The target is a YjbQ family protein from a Bacillota bacterium.

Target sequence: MASPRATARPGWTALRVRSRARVDLVDITETVEATLPAQAEGALALFTPHTTAALLVNEGEPGLLQDLVAWLERVAPREGAYAHNRVDRNADAHLRAVLLGPSLLVPVAGGRLHLGTWQRLFLAELDGPRSREVLVRLL

Starting binder sequence: MKKKVKVRVKKRGKLYFPFIEYDDGTTVLPGPVKDENELEKIKEFVKEELGEDDIELEIEIEEEER

A model of the two together, with the target as the first chain:
Amino acid sequence: MASPRATARPGWTALRVRSRARVDLVDITETVEATLPAQAEGALALFTPHTTAALLVNEGEPGLLQDLVAWLERVAPREGAYAHNRVDRNADAHLRAVLLGPSLLVPVAGGRLHLGTWQRLFLAELDGPRSREVLVRLL
Amino acid sequence: MKKKVKVRVKKRGKLYFPFIEYDDGTTVLPGPVKDENELEKIKEFVKEELGEDDIELEIEIEEEER
């Protein structure tokens, strides 16, 4: 089986999100909004099927994003006596992903994401650089 | 014979959003590109995803001007 077509996901659109560093908060707001049909209404489900990536909604101010990265390092430091690190040296990425969560549900109205003025959607890369999937579906 | 792959492209503002529609019902968005000249990158993306060198893209650009 060729790897690019290993798993069919009818009804879901898969976004491919490239990260540029081990920890990278990639703004995916415009790409996600592009998946919406004109005049779409409802709720958009987003899910990242990766154990070392996550999804979040907050402000895209660069200082805040730096603060978020620093906060993750304090809560789940890269260096530590983690049991998982005997298998893969990325336990911090797994814990950070669990903390942030792999899914979002975002209201949709008039073909747009119904976000607050300062809200942006991010794919949080926690073990990159990599290409990650974000699955989206309008409910 | 070349493997044909449909690509539907939405233009939104200054960006082009390619939607690759595979035969198994999967739709994949590799990310925005800045102009029509960068659409050739989509062919390389598809070749890598399918593991095929002999790919023909069937590209349709949607004229969404808002």

All structures and binding outcomes here are computed predictions, and none comes from experiment.

What does p.Leu29Gln/p.Glu49Leu/p.Leu50Ala do to the starting binder? It is predicted to bind worse. The binder's Leu29, on strand 3, forms backbone hydrogen bonds with the target's Ala14 and Arg16 and rests against the target's Leu15 and Thr31. Glu49, on the binder's helix, makes a salt bridge with the target's Arg16, while neighboring Leu50 is peripheral. The variant cannot be placed reliably, but a polar amide in a greasy spot and a lost charge pair are both plausible costs. The starting design remains the current lead.

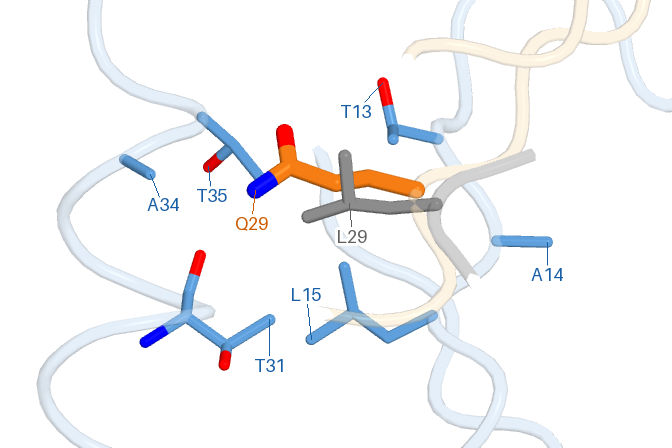
The p.Leu29Gln variant is laid onto the earlier pose near the target's Leu15 and Thr31, with the old side chain gray, the new one orange and target residues blue. Each close-up shows one of several predicted models, with close polar atoms joined by dashes; the text goes by what most predictions agree on, which may be fewer bonds.

How does p.Lys3Gln/p.Phe19Tyr/p.Gly31Leu compare? Predicted binding is worse, so the replacements are dropped. The binder's Phe19, on strand 2, lies against the target's Ala34 and Thr35, whereas Lys3 has no lasting contact and Gly31 only grazes the target's Arg16. Tyrosine's hydroxyl may suit that small, largely nonpolar patch poorly, though no dependable pose confirms this.

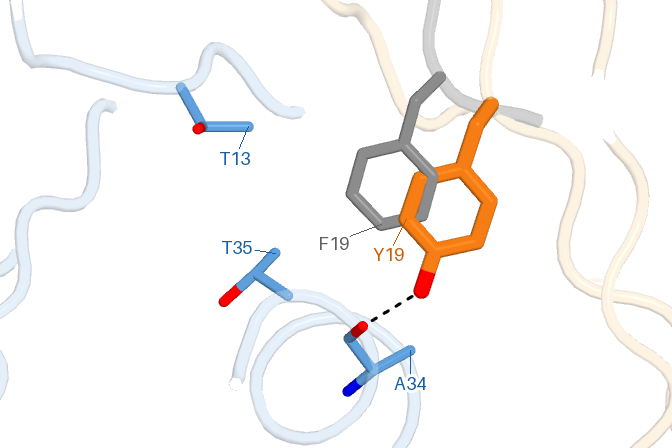
The replacement p.Phe19Tyr is shown with the target's Thr13, Ala34 and Thr35.

What happens with p.Asp23Asn/p.Asp24Pro/p.Glu48Asp? This variant is predicted to bind far worse and is set aside. In the binder, Asp23 makes no regular contact, Asp24 touches the target's Ala8, and Glu48 brushes the target's Pro4. Such light contacts do not explain the loss, and the new pose is uncertain. Proline might distort the loop leading into the binder's strand 3.

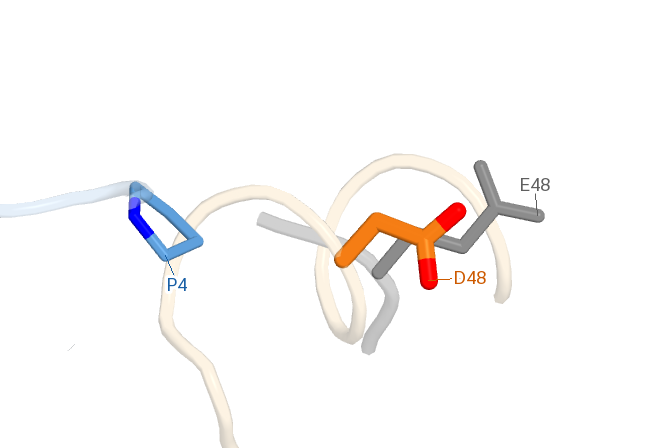
The p.Glu48Asp variant is overlaid on the earlier pose beside the target's Pro4.

Where does p.Phe17Val/p.Thr27Leu leave the design? It is expected to bind far worse, with no trustworthy pose, and the current lead stands. The binder's Phe17, on strand 2, covers the target's helix at Glu30, Thr31 and Ala34, a span valine probably cannot match. Thr27, on strand 3, sits against the target's Thr13 and pairs with the backbone of the target's Ala14. Leucine favors strands less than threonine does, so either replacement could be responsible.

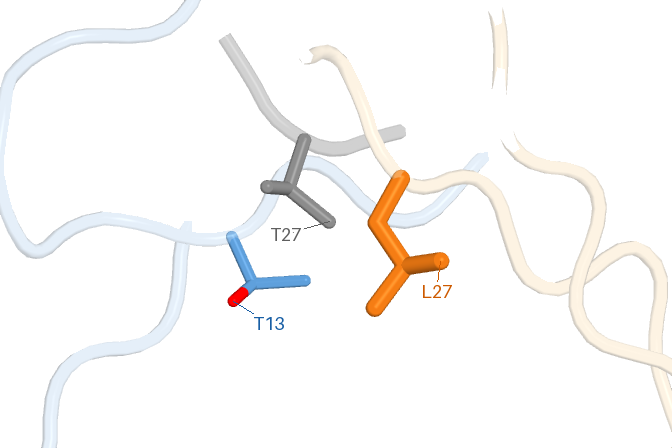
The replacement p.Thr27Leu appears next to the target's Thr13.

What about p.Asp23Glu/p.Leu29Ile/p.Pro30Ser? The prediction is for worse binding, and nothing is kept. The binder's Asp23 has no stable contact and Pro30 just reaches the target's Arg16, making Leu29 the main suspect. Isoleucine is equally hydrophobic but branches nearer the backbone, which may fit poorly against the target's Leu15 and Thr31. The variant's own contacts are unresolved.

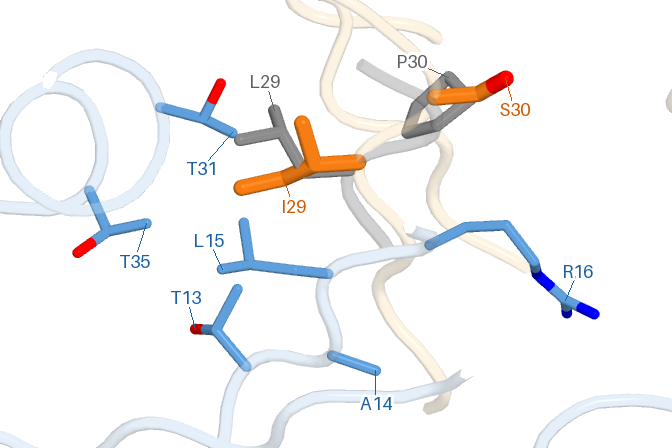
The replacements p.Leu29Ile and p.Pro30Ser are drawn with the target's Ala14, Leu15, Arg16 and Thr31.

How does the binder respond to p.Gly25Ser/p.Leu29Phe? It is predicted to bind worse, so the current lead is unchanged. Gly25, at the start of strand 3, hardly meets the target's Pro10, while phenylalanine puts a rigid ring where Leu29 meets the target's Leu15 and Thr31. No pose is convincing. The results with glutamine, isoleucine and phenylalanine suggest that leucine's shape matters, although each came with other replacements.

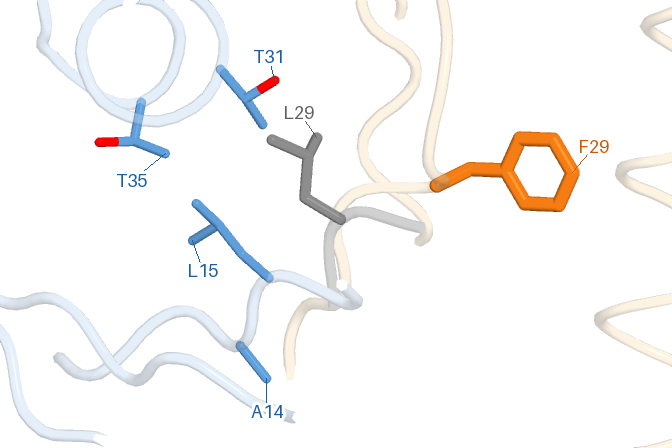
The replacement p.Leu29Phe is shown among the target's Ala14, Leu15, Thr31 and Thr35.

What follows from p.Phe19Leu/p.Asp24Thr/p.Pro30Tyr? Worse binding is predicted, and the variant is discarded. Leucine removes the binder's flat ring from the target's Ala34 and Thr35, perhaps covering them less well. The other replacements alter lighter contacts, Asp24 with the target's Ala8 and Pro30 with the target's Arg16. Without a reliable pose, their effects cannot be separated.

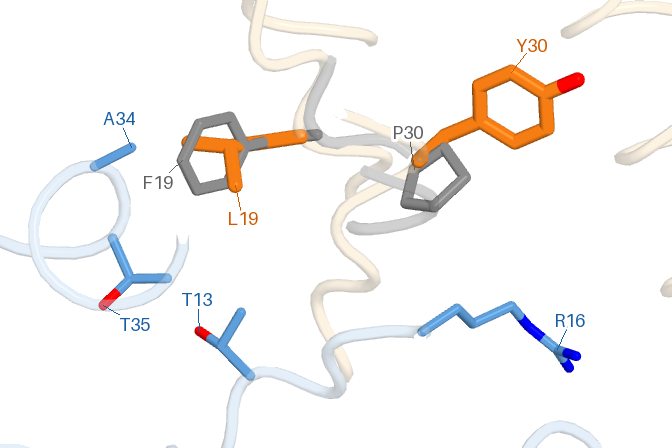
The replacements p.Phe19Leu and p.Pro30Tyr appear with the target's Arg16, Ala34 and Thr35.

What does p.Gly31Met do by itself? The variant is predicted to bind better and becomes the current lead. Gly31, in the binder's loop after strand 3, only grazed the target's Arg16, and methionine makes no persistent contact. Elsewhere, the binder's Thr26 gains a hydrogen bond to the backbone of the target's Arg9. The benefit may therefore be indirect, perhaps through a changed loop shape.

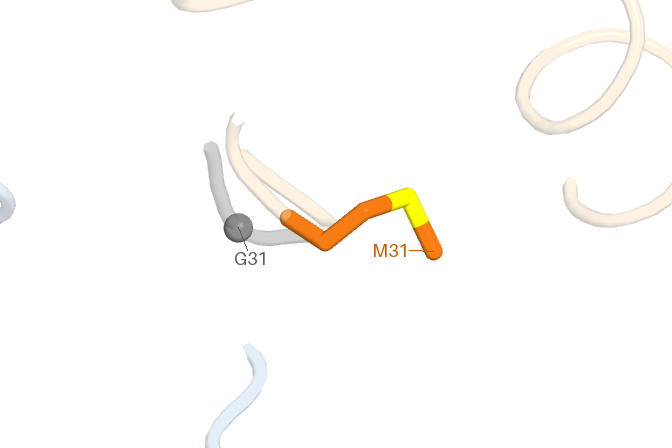
The replacement p.Gly31Met is shown with no target residue near enough to draw.

How does p.Thr26Asn fare in the next round? Predicted binding is about the same, and threonine stays. On the binder's strand 3, asparagine preserves the hydrogen bond to the backbone of the target's Arg9 and trades packing against the target's Arg5 and Arg9 for the target's Ala8. The binder's Glu49 also gains a salt bridge with the target's Arg5. Either small polar side chain seems adequate.

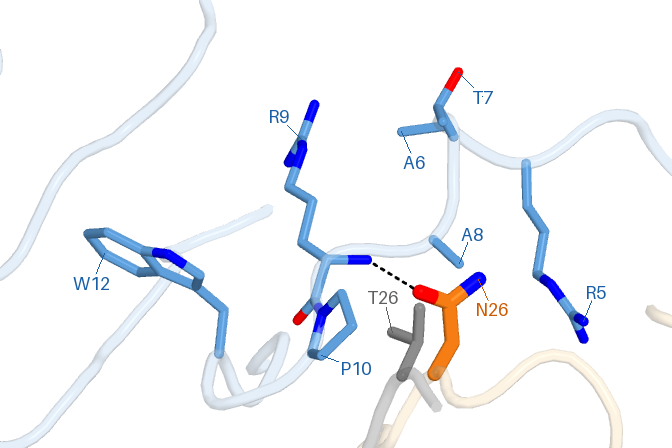
The replacement p.Thr26Asn is drawn beside the target's Arg5, Ala8 and Arg9.

What is the effect of p.Arg12Ile/p.Phe19Arg/p.Glu49Leu? The design is predicted to bind far worse and is not retained. The binder gives up the charges behind two salt bridges, from Arg12 on strand 1 to the target's Glu33 and from Glu49 to the target's Arg16. It also puts a charge where Phe19 lay against the target's Thr13, Ala34 and Thr35. The pose is undetermined, and any of the three could contribute.

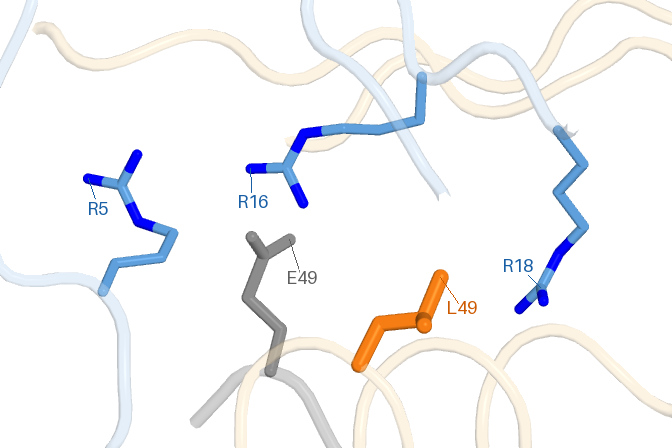
The p.Glu49Leu variant is laid onto the earlier pose near the target's Arg5, Arg16 and Arg18.

What does p.Leu15Lys/p.Phe45Val bring? Better binding is predicted, and both replacements enter the current lead. Leu15, on the binder's strand 2, had no regular partner, but lysine forms a salt bridge with the target's Glu30. On the binder's helix, valine only skims the target's Arg16, where Phe45 had packed. The binder's Glu49 gains a salt bridge with the target's Arg5, and Arg12 stops packing against the target's Glu33. The new charge pairs are a plausible explanation, though neither replacement is tested alone.

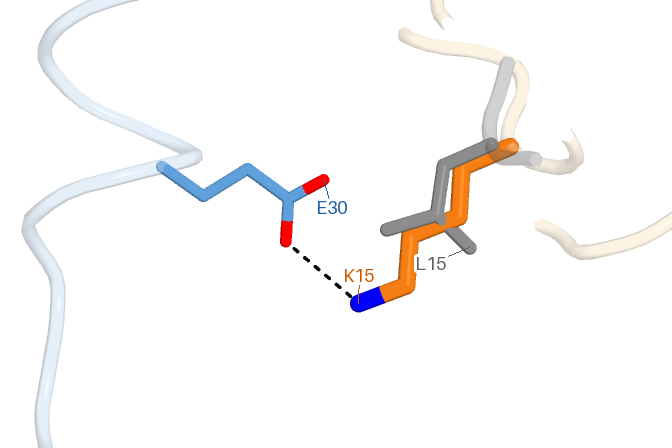
The replacement p.Leu15Lys is shown with the target's Glu30.

How does p.Lys10Met/p.Tyr22Phe/p.Leu50Glu turn out? It is predicted to bind far worse, leaving the current lead in place. Lys10, on the binder's strand 1, donates hydrogen bonds to the backbone of the target's Ala34 and Leu36, while methionine merely rests on that alanine. Phe22, on strand 2, keeps tyrosine's contact with the target's Arg5. Glu50 swaps leucine's contacts with the target's Ser3 for a salt bridge with the target's Arg5. The binder's Met31 gains contacts, but Arg12 and Phe19 lose some.

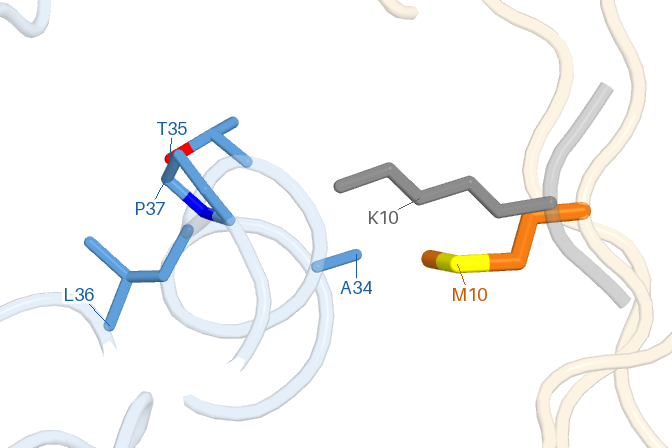
The replacement p.Lys10Met appears with the target's Ala34, Thr35, Leu36 and Pro37.

And what of p.Lys10Gln/p.Tyr22Phe? Again the predicted binding is far worse, and the pair is dropped. Glutamine scarcely reaches the target's Ala34 and makes neither of lysine's hydrogen bonds, while Phe22 still meets the target's Arg5. The binder's Arg12 loses its salt bridge and Thr27 loses a backbone bond to the target's Trp12. Lysine's charged tip probably suits the exposed carbonyls at the end of the target's helix. However, both rounds also remove the hydroxyl of the binder's Tyr22, which could share the blame.

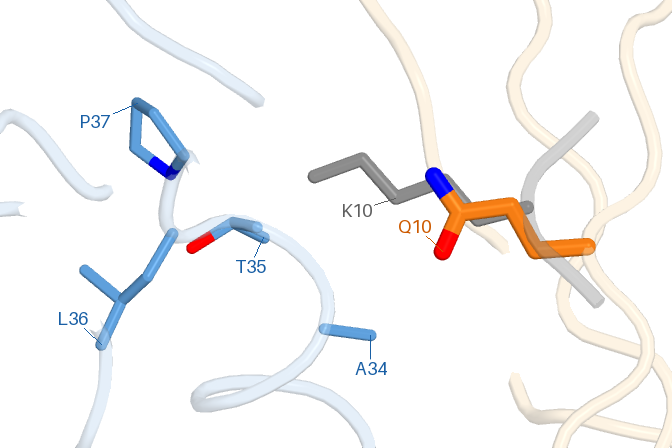
The replacement p.Lys10Gln is drawn near the target's Ala34 and Leu36.

What comes of p.Arg12Gly/p.Glu48Asn? Binding is predicted to be essentially unchanged, and the current lead is kept. Glycine gives up arginine's salt bridge with the target's Glu33 and its packing against the target's Ala34, and asparagine loses a faint contact with the target's Pro4. The binder's Leu50 and Glu52 pick up contacts with the target's Arg5 and Ala2, respectively. Either these compensate, or that salt bridge is worth little.

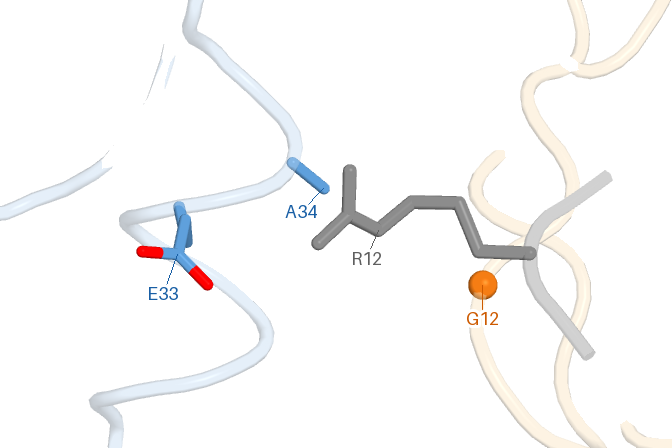
The replacement p.Arg12Gly is shown beside the target's Glu33 and Ala34.

How does p.Pro30Leu/p.Asn37Ser/p.Glu49Asp perform? This variant is predicted to bind better and takes over as the current lead. The binder's Leu30 packs against the target's Arg16, which proline only brushed, while position 37 on the helix still has no partner. Asp49 keeps the salt bridge with the target's Arg16 but leaves the target's Arg5 for its Pro4. The pose shifts, bringing the binder's Met31 against the target's Val17 and Ile28 and taking Tyr22 and Asp24 off the target's Arg5. Closer nonpolar packing may explain the gain, but no single replacement can be credited.

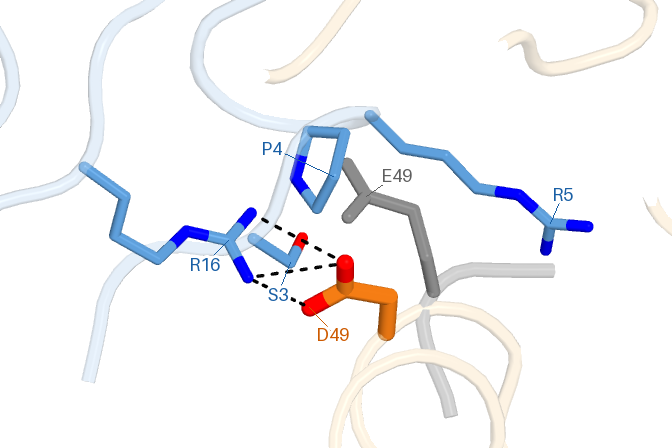
The replacement p.Glu49Asp appears with the target's Pro4, Arg5 and Arg16.

What does p.Leu50Ile/p.Gly51Ile change? The binder is predicted to bind worse, so neither replacement is adopted. Neither original residue, at the end of the binder's helix, holds a contact, and only Ile50 grazes the target's Arg5. The binder's Tyr22, Asp24 and Thr26 gain contacts with that arginine, while Arg66 loses a hydrogen bond to the backbone of the target's Gly111. The contacts give no clear explanation, though isoleucine may strain a turn that suits glycine.

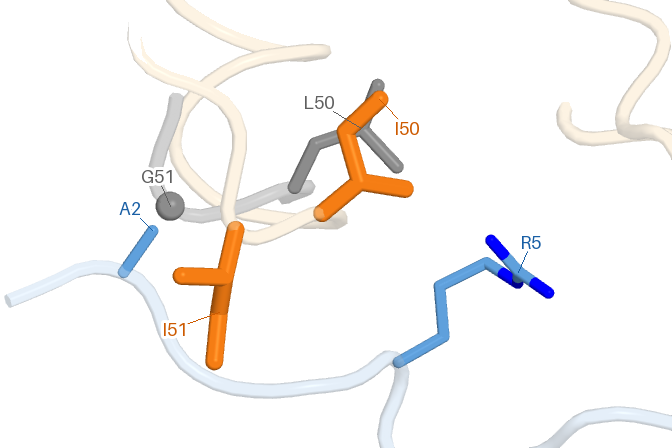
The replacements p.Leu50Ile and p.Gly51Ile are drawn with the target's Ala2 and Arg5.

What results from p.Phe17Leu/p.Phe19Gln/p.Glu48Pro? Far worse binding is predicted, with no credible pose, and the current lead holds. The binder loses both rings covering the target's helix, Phe17 over Glu30, Thr31 and Ala34, and Phe19 over Ala34 and Thr35. Smaller or more polar side chains probably cover it poorly. Glu48 has no lasting contact, but proline there could disrupt the binder's own helix.

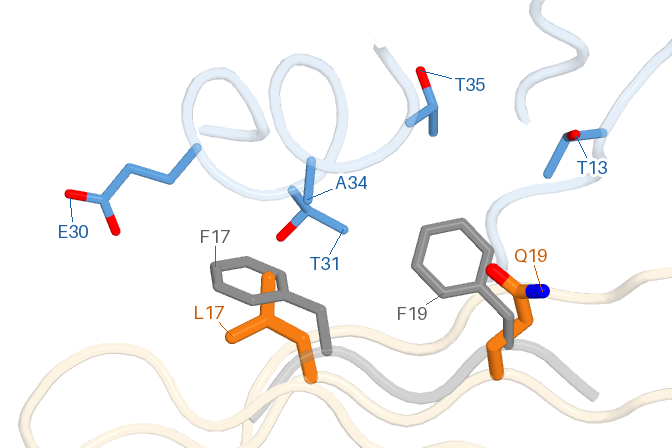
The replacements p.Phe17Leu and p.Phe19Gln are shown with the target's Glu30, Thr31, Ala34 and Thr35.

How does p.Phe17Pro/p.Val45Ala/p.Asp49Thr compare with the current lead? It is predicted to bind far worse and is set aside. Proline removes the binder's ring from the target's helix and may disturb strand 2. Threonine cannot reproduce the salt bridge from Asp49 to the target's Arg16, and alanine shortens a side chain that barely reached the same arginine. No secure pose emerges to distinguish these costs.

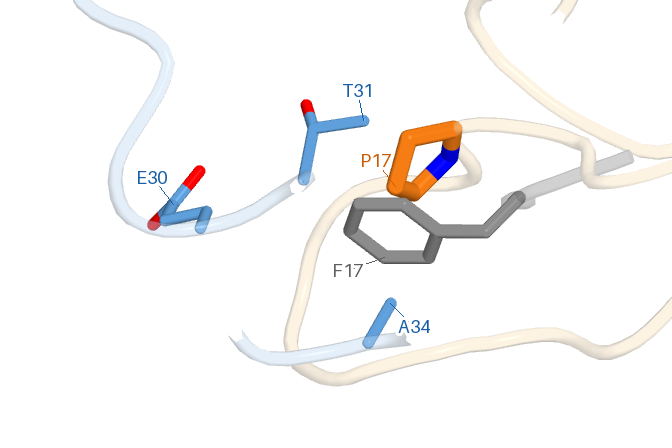
The p.Phe17Pro variant is overlaid on the earlier pose near the target's Glu30, Thr31 and Ala34.

The best design overall carries p.Leu15Lys/p.Pro30Leu/p.Gly31Met/p.Asn37Ser/p.Phe45Val/p.Glu49Asp. It is predicted to bind far better than the starting binder, with a confidently modelled interface.

Final binder sequence: MKKKVKVRVKKRGKKYFPFIEYDDGTTVLLMPVKDESELEKIKEVVKEDLGEDDIELEIEIEEEER

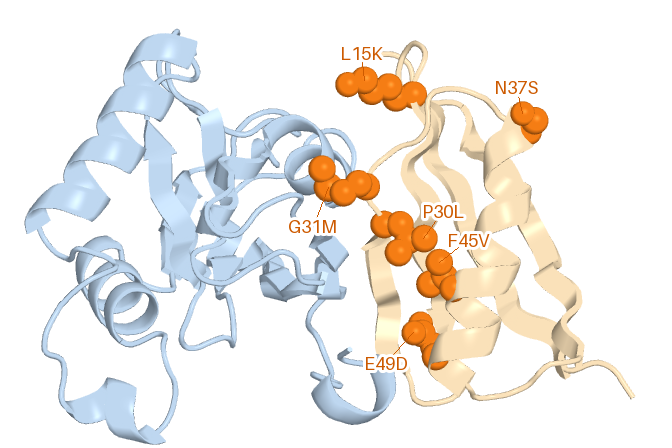
The whole final complex has the target in pale blue, the binder in pale orange and the side chains that differ from the start as orange spheres.

The predictions favor a binder that pairs its strand with the target's Ala14 and Arg16 through the backbones of Thr27 and Leu29, with the leucine fitting against the target's Leu15 and Thr31. They favor phenylalanines at binder positions 17 and 19 to cover the target's helix, and nonpolar Leu30 and Met31 to meet the target's Arg16, Val17 and Ile28. Around this core, the preferred pattern is Lys10 at the backbone of the target's Ala34 and Leu36, Lys15 opposite the target's Glu30, and an acid at position 49 facing the target's Arg16. Binder positions 12 and 26 appear more tolerant.

The predictions argue against replacing the binder's Phe17, Phe19, Leu29 or Lys10, removing the charge at position 49, or adding proline at positions 17, 24 or 48. These cautions all rest on combined replacements, so the cost of each one remains an inference.